# Tuning a minibinder against a dihydroneopterin aldolase/epimerase domain

The target is a dihydroneopterin aldolase/epimerase domain-containing protein from Pseudomonadota: MKAQIELTDLDLNIAIGSYTEGDVVPDKHILDLNLSIDPALVLIDQDQMDRVFDYDPLIREIQRLAEEMHYETQERFITRIVDECVRYNEIKSVEVFLRKSPVFGSSGELGVRLEIGESDLANLRTNR

The starting binder has 83 residues: QIDYSKYKFSRPELLLRFRVPLKAYRRNGGDSDEARERLRRFLERAGIDPSDVPVNLSEYVRPGDTDEEAFQRFLEAVRRAQQ

Folding the sequences together gives this model.
């Protein structure tokens, strides 16, 4: 049995990259975030918030981090997302996909996808 | 014309970074402490003295503006500050 929380197509208020005259400057940075959790946090016997994973604080902090500062790379912001995810023991594994558009004329998407399995995520927690 | 050599960023870089306080302003439905703080932070990072230009996004933004249109009004304030 597998359970996942899926955040899809979150438009982040973030500034990533350095640009000069003639460069195409992206106007969107979109986040997908998938979190594996214990199925017991989905198959609940009482309708109460203390029976589920409350993802709202995580999502709010990701948005706050996005707006806090400029990032030179998408990879640096992904690293901060992962650093935040490791604070939640309920999260067993993480997949993050961060992408920007447009990148060529008025079109194109360019993104970085990182998938972190349960053992690797546990190691990241231990090395905090 | 703006002398960008006085500042840390080119025009496209300024636009990229200006969008952060601009989106905060629009999300809040107007001026707010959050939008002002983000604009002030943007100015400091760009090397633009916050005392030289308006620190409220309402000075730059009209209803229905694109990001570029609001940014052009911001650039006009910067140009005046250089004179």
């Amino acid at each position: 049995m597998k359970a996942q929380i899926e955040l899809t197509d979150l438009d982040l208020n973030i500034a990533i990259g350095s640009y000069t005259e003639g460069d195409v400057v992206p106007d969107k940075h979109i986040l997908d975030l998938n979190l594996s959790i214990d199925p017991a946090l989905v198959l609940i016997d009482q309708d109460q918030m203390d029976r589920v994973f409350d993802y709202d604080p995580l999502i709010r902090e990701i948005q706050r981090l996005a707006e806090e500062m400029h990032y030179e790379t998408q990879e640096r912001f992904i690293t901060r997302i992962v650093d935040e995810c490791v604070r939640y023991n309920e999260i067993k594994s993480v997949e993050v996909f961060l992408r920007k558009s447009p990148v060529f004329g008025s079109s194109g998407e360019l993104g970085v996808r990182l998938e972190i399995g349960e053992s690797d995520l546990a190691n990241l927690r231990t090395n905090r | 014309q703006i002398d960008y050599s006085k500042y840390k960023f080119s025009r496209p870089e300024l636009l990229l970074r200006f969008r952060v306080p601009l989106k905060a302003y629009r999300r809040n439905g107007g001026d707010s402490d959050e939008a002002r703080e983000r604009l002030r932070r943007f100015l400091e990072r760009a090397g633009i003295d916050p005392s030289d230009v308006p620190v409220n996004l309402s000075e730059y933004v009209r209803p229905g503006d694109t990001d570029e249109e609001a940014f052009q009004r911001f650039l006009e304030a910067v140009r005046r500050a250089q004179q």

The site covers the target's D11 to E21, V25 to D27, H29 and E67 to H70, much of it in loops. The binder meets it mainly with two helices. Every structure and binding effect described here is computed, not measured. Mutations are always in the binder, and each variant is compared with the baseline, the best design so far.

## E to K at position 13, R to K at position 17

How do two lysines fare in the first helix? They are predicted to be harmful. In the baseline, E13 rests against the target's S18, and R17 lies on and hydrogen-bonds to its H70. The variant cannot be placed with confidence, and neither mutation can be singled out.

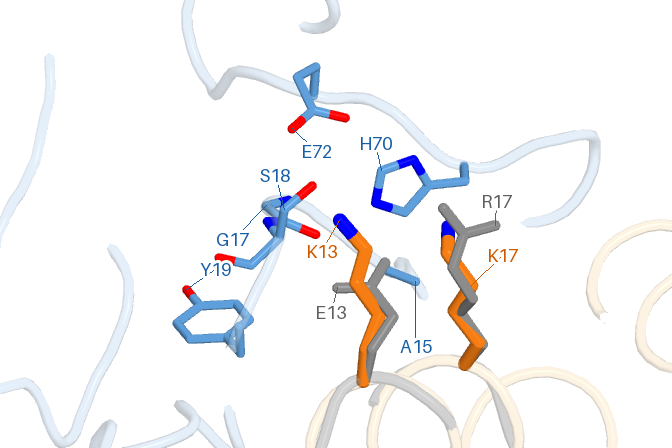
E to K at 13 and R to K at 17, laid onto the baseline pose, with old side chains gray, new ones orange and target residues, including S18 and H70, blue. Only one of the repeated predictions is pictured each time, with dashes for its possible hydrogen bonds; a bond that most other predictions lack is treated as absent in the text.

## F to H at position 9, R to Y at position 38

What follows from changing a loop and the second helix together? The modelled interface improves greatly, and this variant becomes the baseline. Neither residue at 9 touches the target steadily. R38 forms a salt bridge with the target's E67 and bonds to its backbone; tyrosine still packs and hydrogen-bonds there, without a charge. Position 38 is the likelier source of the gain, though it is not isolated.

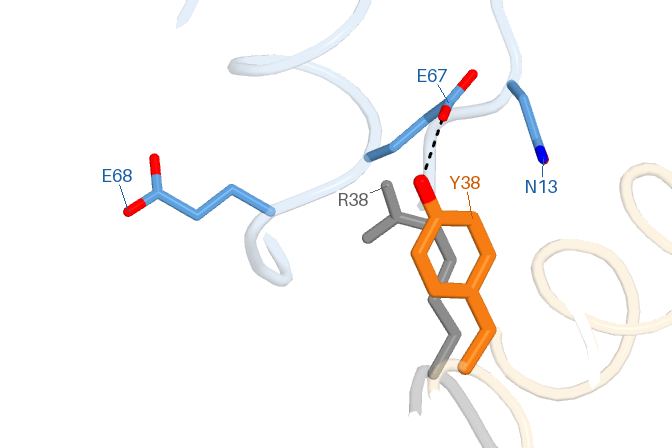
R to Y at 38, with target N13, E67 and E68.

## E to N at position 13, L to W at position 16

What about asparagine paired with tryptophan? The variant comes out far behind in the prediction, with no reliable pose. Baseline E13 touches the target's S18 and bonds to the Y19 backbone, while L16 nestles against its A15, Y19 and V25. Tryptophan may be too bulky there, but asparagine could contribute.

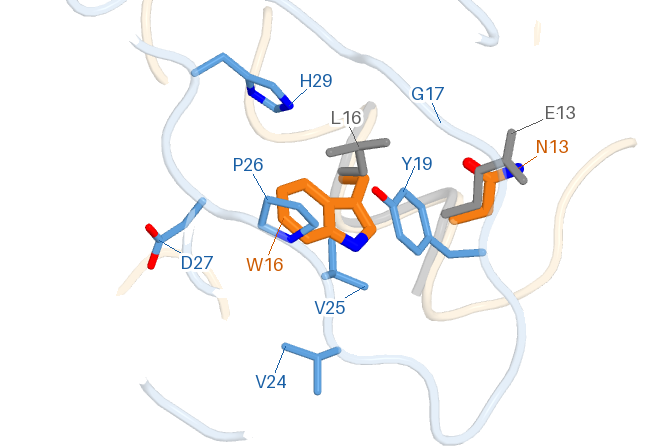
L to W at 16 and E to N at 13, laid onto the baseline pose near target Y19 and V25.

## R to K at position 19, K to L at position 23

How do these two basic positions respond? The modelled interface deteriorates sharply. R19 normally bonds to the backbone of the target's P26 and lies against D27, while K23 touches its N13 and bonds to the D27 backbone. The variant's placement is uncertain, perhaps because lysine offers fewer hydrogen-bond donors than arginine, and leucine's side chain none.

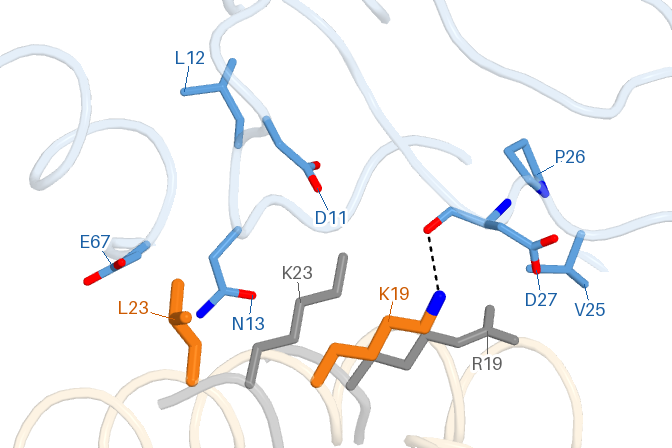
R to K at 19 and K to L at 23, with target N13, P26 and D27.

## Y to V at position 38

What does valine do here? It is predicted to be very harmful. Tyrosine packs and hydrogen-bonds against the target's E67, which valine only grazes, suggesting that reach and a polar tip matter. Elsewhere, binder R19 stops packing against target D27.

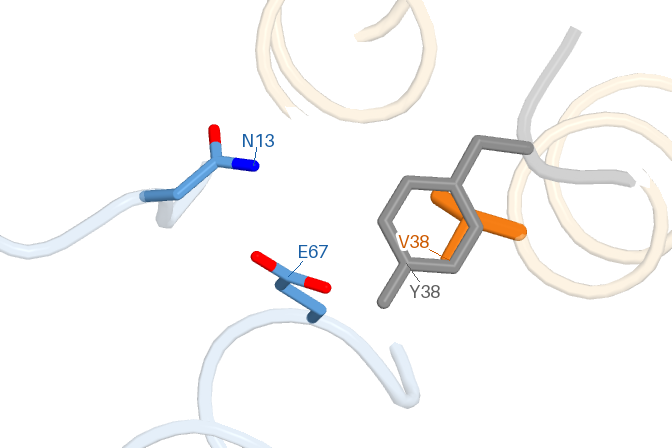
Y to V at 38, with target N13 and E67.

## E to T at position 13

Does the charge at 13 matter? Removing it with threonine is predicted to be harmless, though no gain, so the baseline stands. Packing against the target's S18 goes, but the hydrogen bond to its Y19 backbone survives.

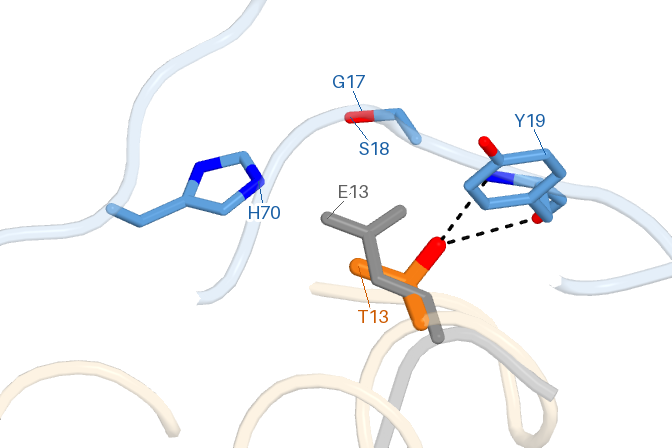
E to T at 13, with target S18 and Y19.

## R to W at position 19

Can tryptophan stand in for arginine? This variant falls far behind in the prediction and has no dependable pose. A rigid, neutral ring presumably cannot reproduce arginine's bond to the target's P26 backbone or its fit beside acidic D27.

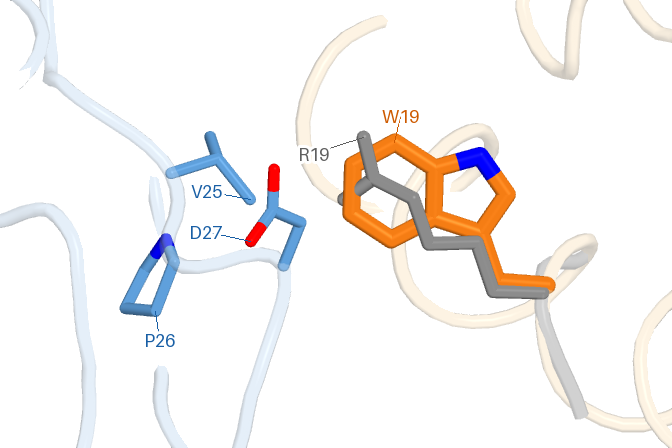
R to W at 19, laid onto the baseline pose near target P26 and D27.

## L to A at position 16, Y to V at position 38

What happens when both side chains shrink? The modelled interface deteriorates badly. Alanine loses the target's Y19 and only brushes A15 and V25; valine touches E67 without a hydrogen bond. Since valine alone is already so costly, alanine's share is unknown.

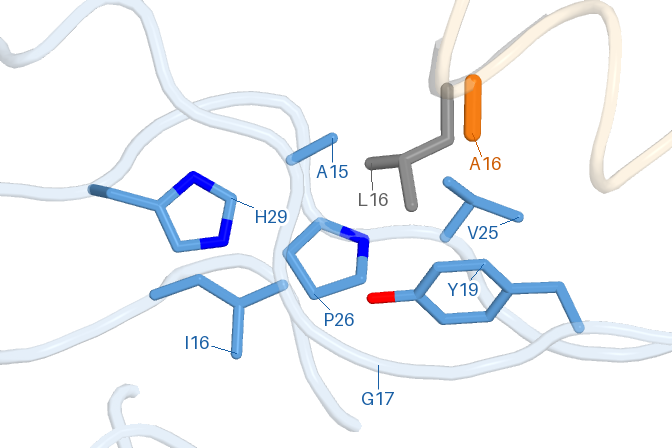
L to A at 16, with target A15, Y19 and V25.

## L to E at position 16, R to E at position 17

How are neighbouring glutamates received? They are predicted to be very harmful, and no trustworthy pose emerges. Negative charges would plausibly sit poorly where leucine meets the target's nonpolar A15 and V25 and arginine covers its H70.

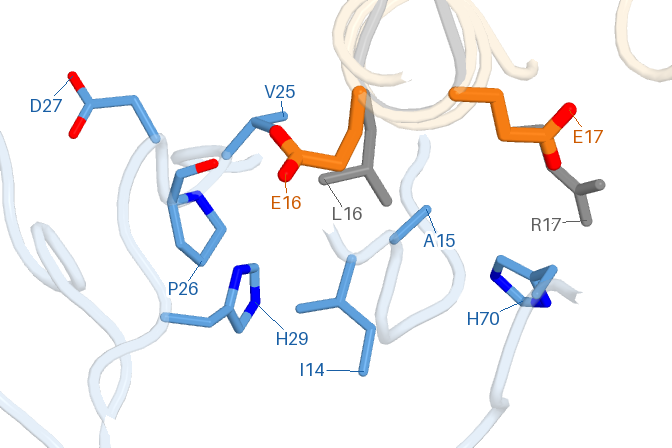
L to E at 16 and R to E at 17, laid onto the baseline pose near target A15, V25 and H70.

## V to P at position 20, Y to M at position 38

And proline with methionine? The pair comes out far behind in the prediction. Position 20 keeps its backbone hydrogen bond to the target's N13 but stops packing against N13 and I14. Methionine reaches the target's E67 without bonding to it. Either loss could matter.

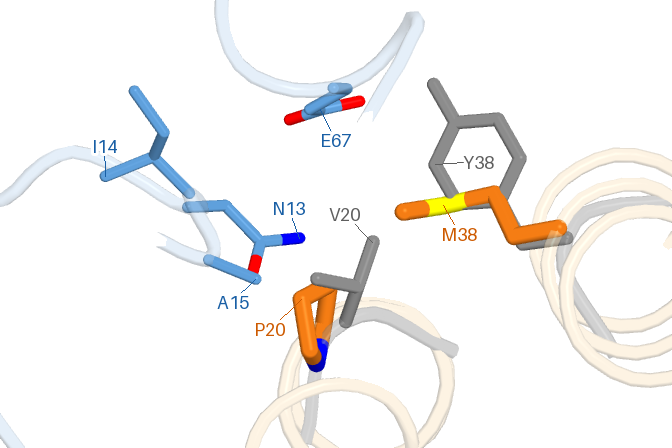
V to P at 20 and Y to M at 38, with target N13, I14 and E67.

## E to T at position 13, R to M at position 17

What does threonine do alongside methionine? The combination is predicted to be helpful and becomes the baseline. T13 keeps glutamate's contacts with the target's S18 and Y19. M17 lies against target H70 without arginine's hydrogen bond, and binder R45 gains packing against target M69. Threonine alone is neutral, so methionine, perhaps through nonpolar contact with the histidine ring, probably makes the difference.

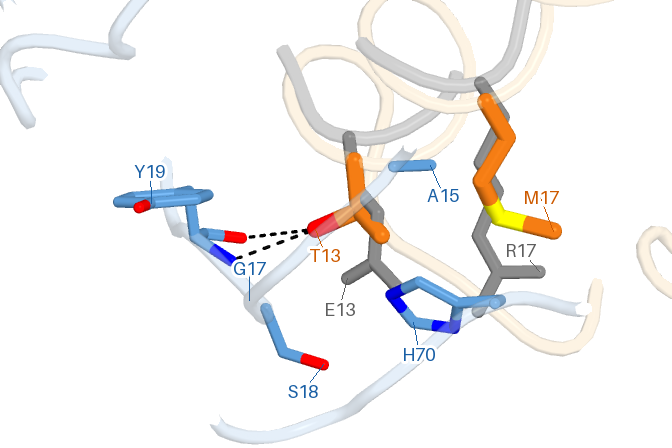
E to T at 13 and R to M at 17, with target S18, Y19 and H70.

## T to L at position 13

Would leucine suit this spot? The modelled interface deteriorates. Threonine touches the target's S18 and bonds to its Y19 backbone, whereas leucine merely skims G17, S18, Y19 and H70. The lost hydrogen bond may explain the drop.

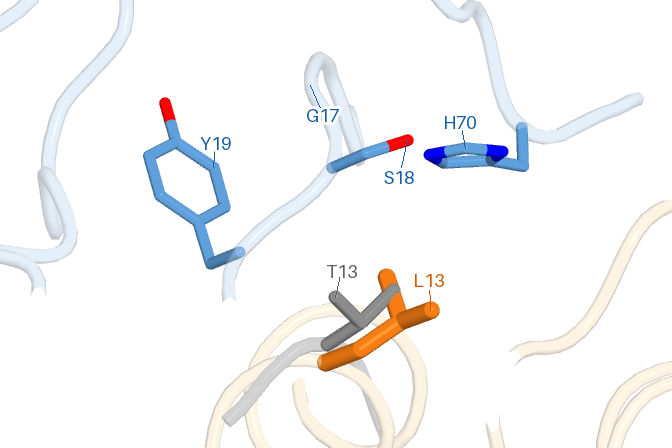
T to L at 13, with target G17, S18, Y19 and H70.

## P to Y at position 12, R to L at position 19

How does this pair compare? It is predicted to be very harmful. Tyrosine preserves proline's packing against the target's Y19, T20 and E21. Leucine gives up P26 and D27 for a faint touch on target N13, making position 19 the likelier cause.

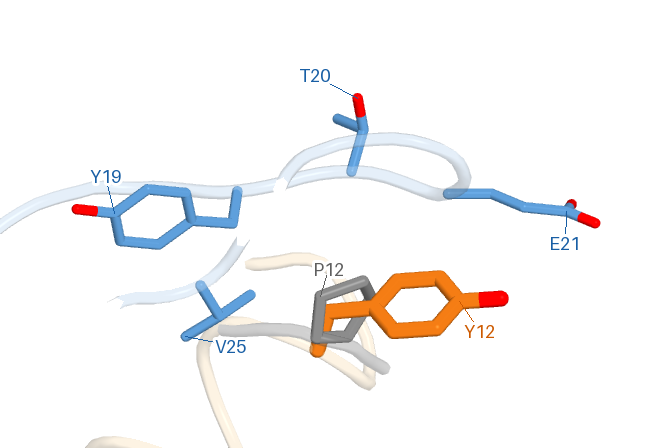
P to Y at 12, with target Y19, T20 and E21.

## P to K at position 12

What about lysine at 12 alone? It comes out level in the prediction and is not kept. Lysine trades the target's T20 for V25 and adds hydrogen bonds to the E21 and D23 backbone. Extra contacts need not mean a better design.

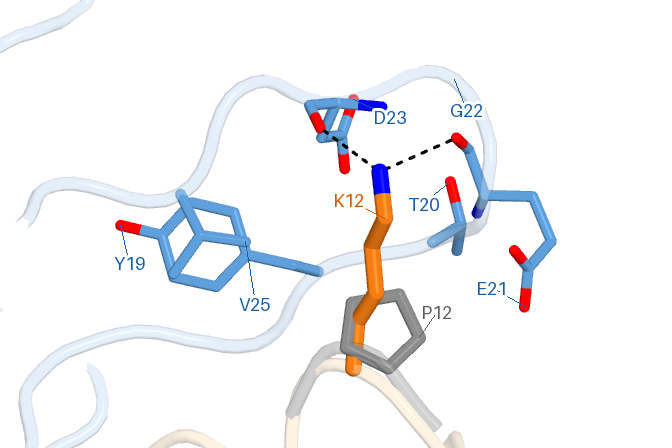
P to K at 12, with target Y19, E21, D23 and V25.

## R to K at position 11

Does swapping one positive residue for another register? This variant comes out ahead in the prediction and becomes the baseline. Both side chains only graze the target's E21, so the contacts do not explain the gain.

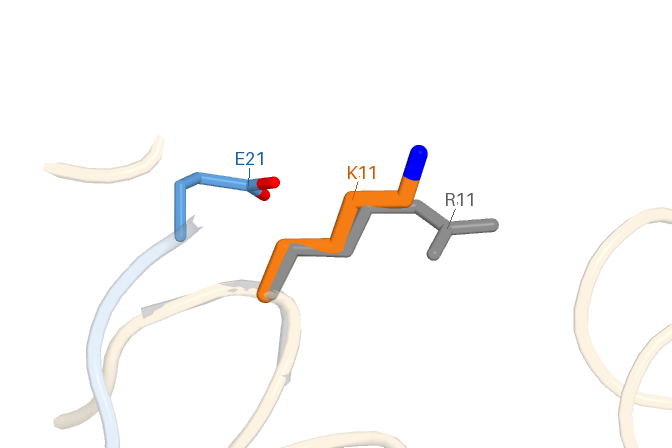
R to K at 11, with target E21.

## R to N at position 45

Can a shorter polar residue serve here? The mutation is predicted to be harmful. Arginine bonds to the target's E68 backbone and lies against M69; asparagine makes only glancing contact with E68, M69 and H70, probably for lack of reach.

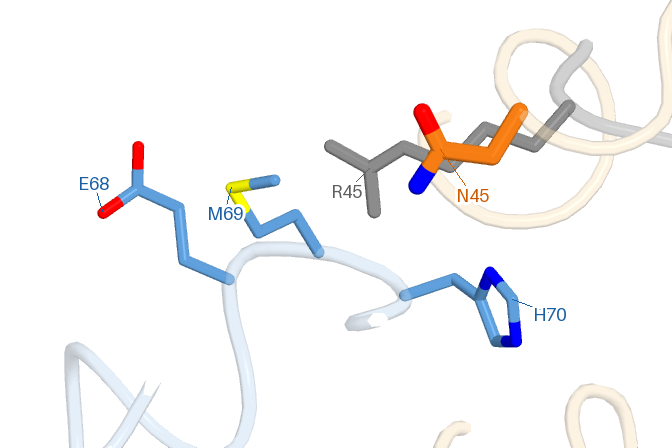
R to N at 45, with target E68, M69 and H70.

## The resulting design

The best design carries H9, K11, T13, M17 and Y38, and comes out far ahead of the start in the prediction, with a confidently modelled interface.

Its sequence is: QIDYSKYKHSKPTLLLMFRVPLKAYRRNGGDSDEAREYLRRFLERAGIDPSDVPVNLSEYVRPGDTDEEAFQRFLEAVRRAQQ

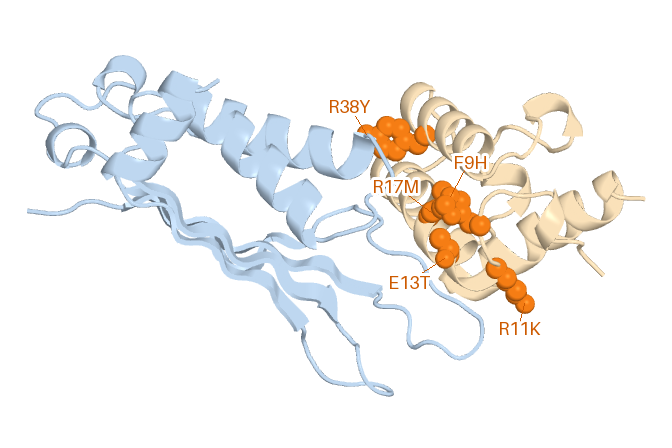
The whole final complex, with the target pale blue, the binder pale orange and side chains that differ from the start as orange spheres.

## What this target wants

On the binder's first helix, the predictions favor arginine at 19, reaching the target's P26 and D27, and methionine at 17, against its H70. Position 13 does well with threonine or glutamate bonded to the target's Y19 backbone, while position 12 accepts proline or lysine. L16 and V20 supply compact nonpolar packing and, with K23, seem worth keeping, although they are only ever mutated alongside another position. Lysine is preferred to arginine at 11, for unclear reasons.

On the second helix, the predictions favor long side chains with hydrogen-bonding tips: tyrosine at 38 for the target's E67, and arginine at 45 for its E68 and M69. They argue against shortening either one, replacing R19, putting leucine at 13, or placing glutamates at both 16 and 17.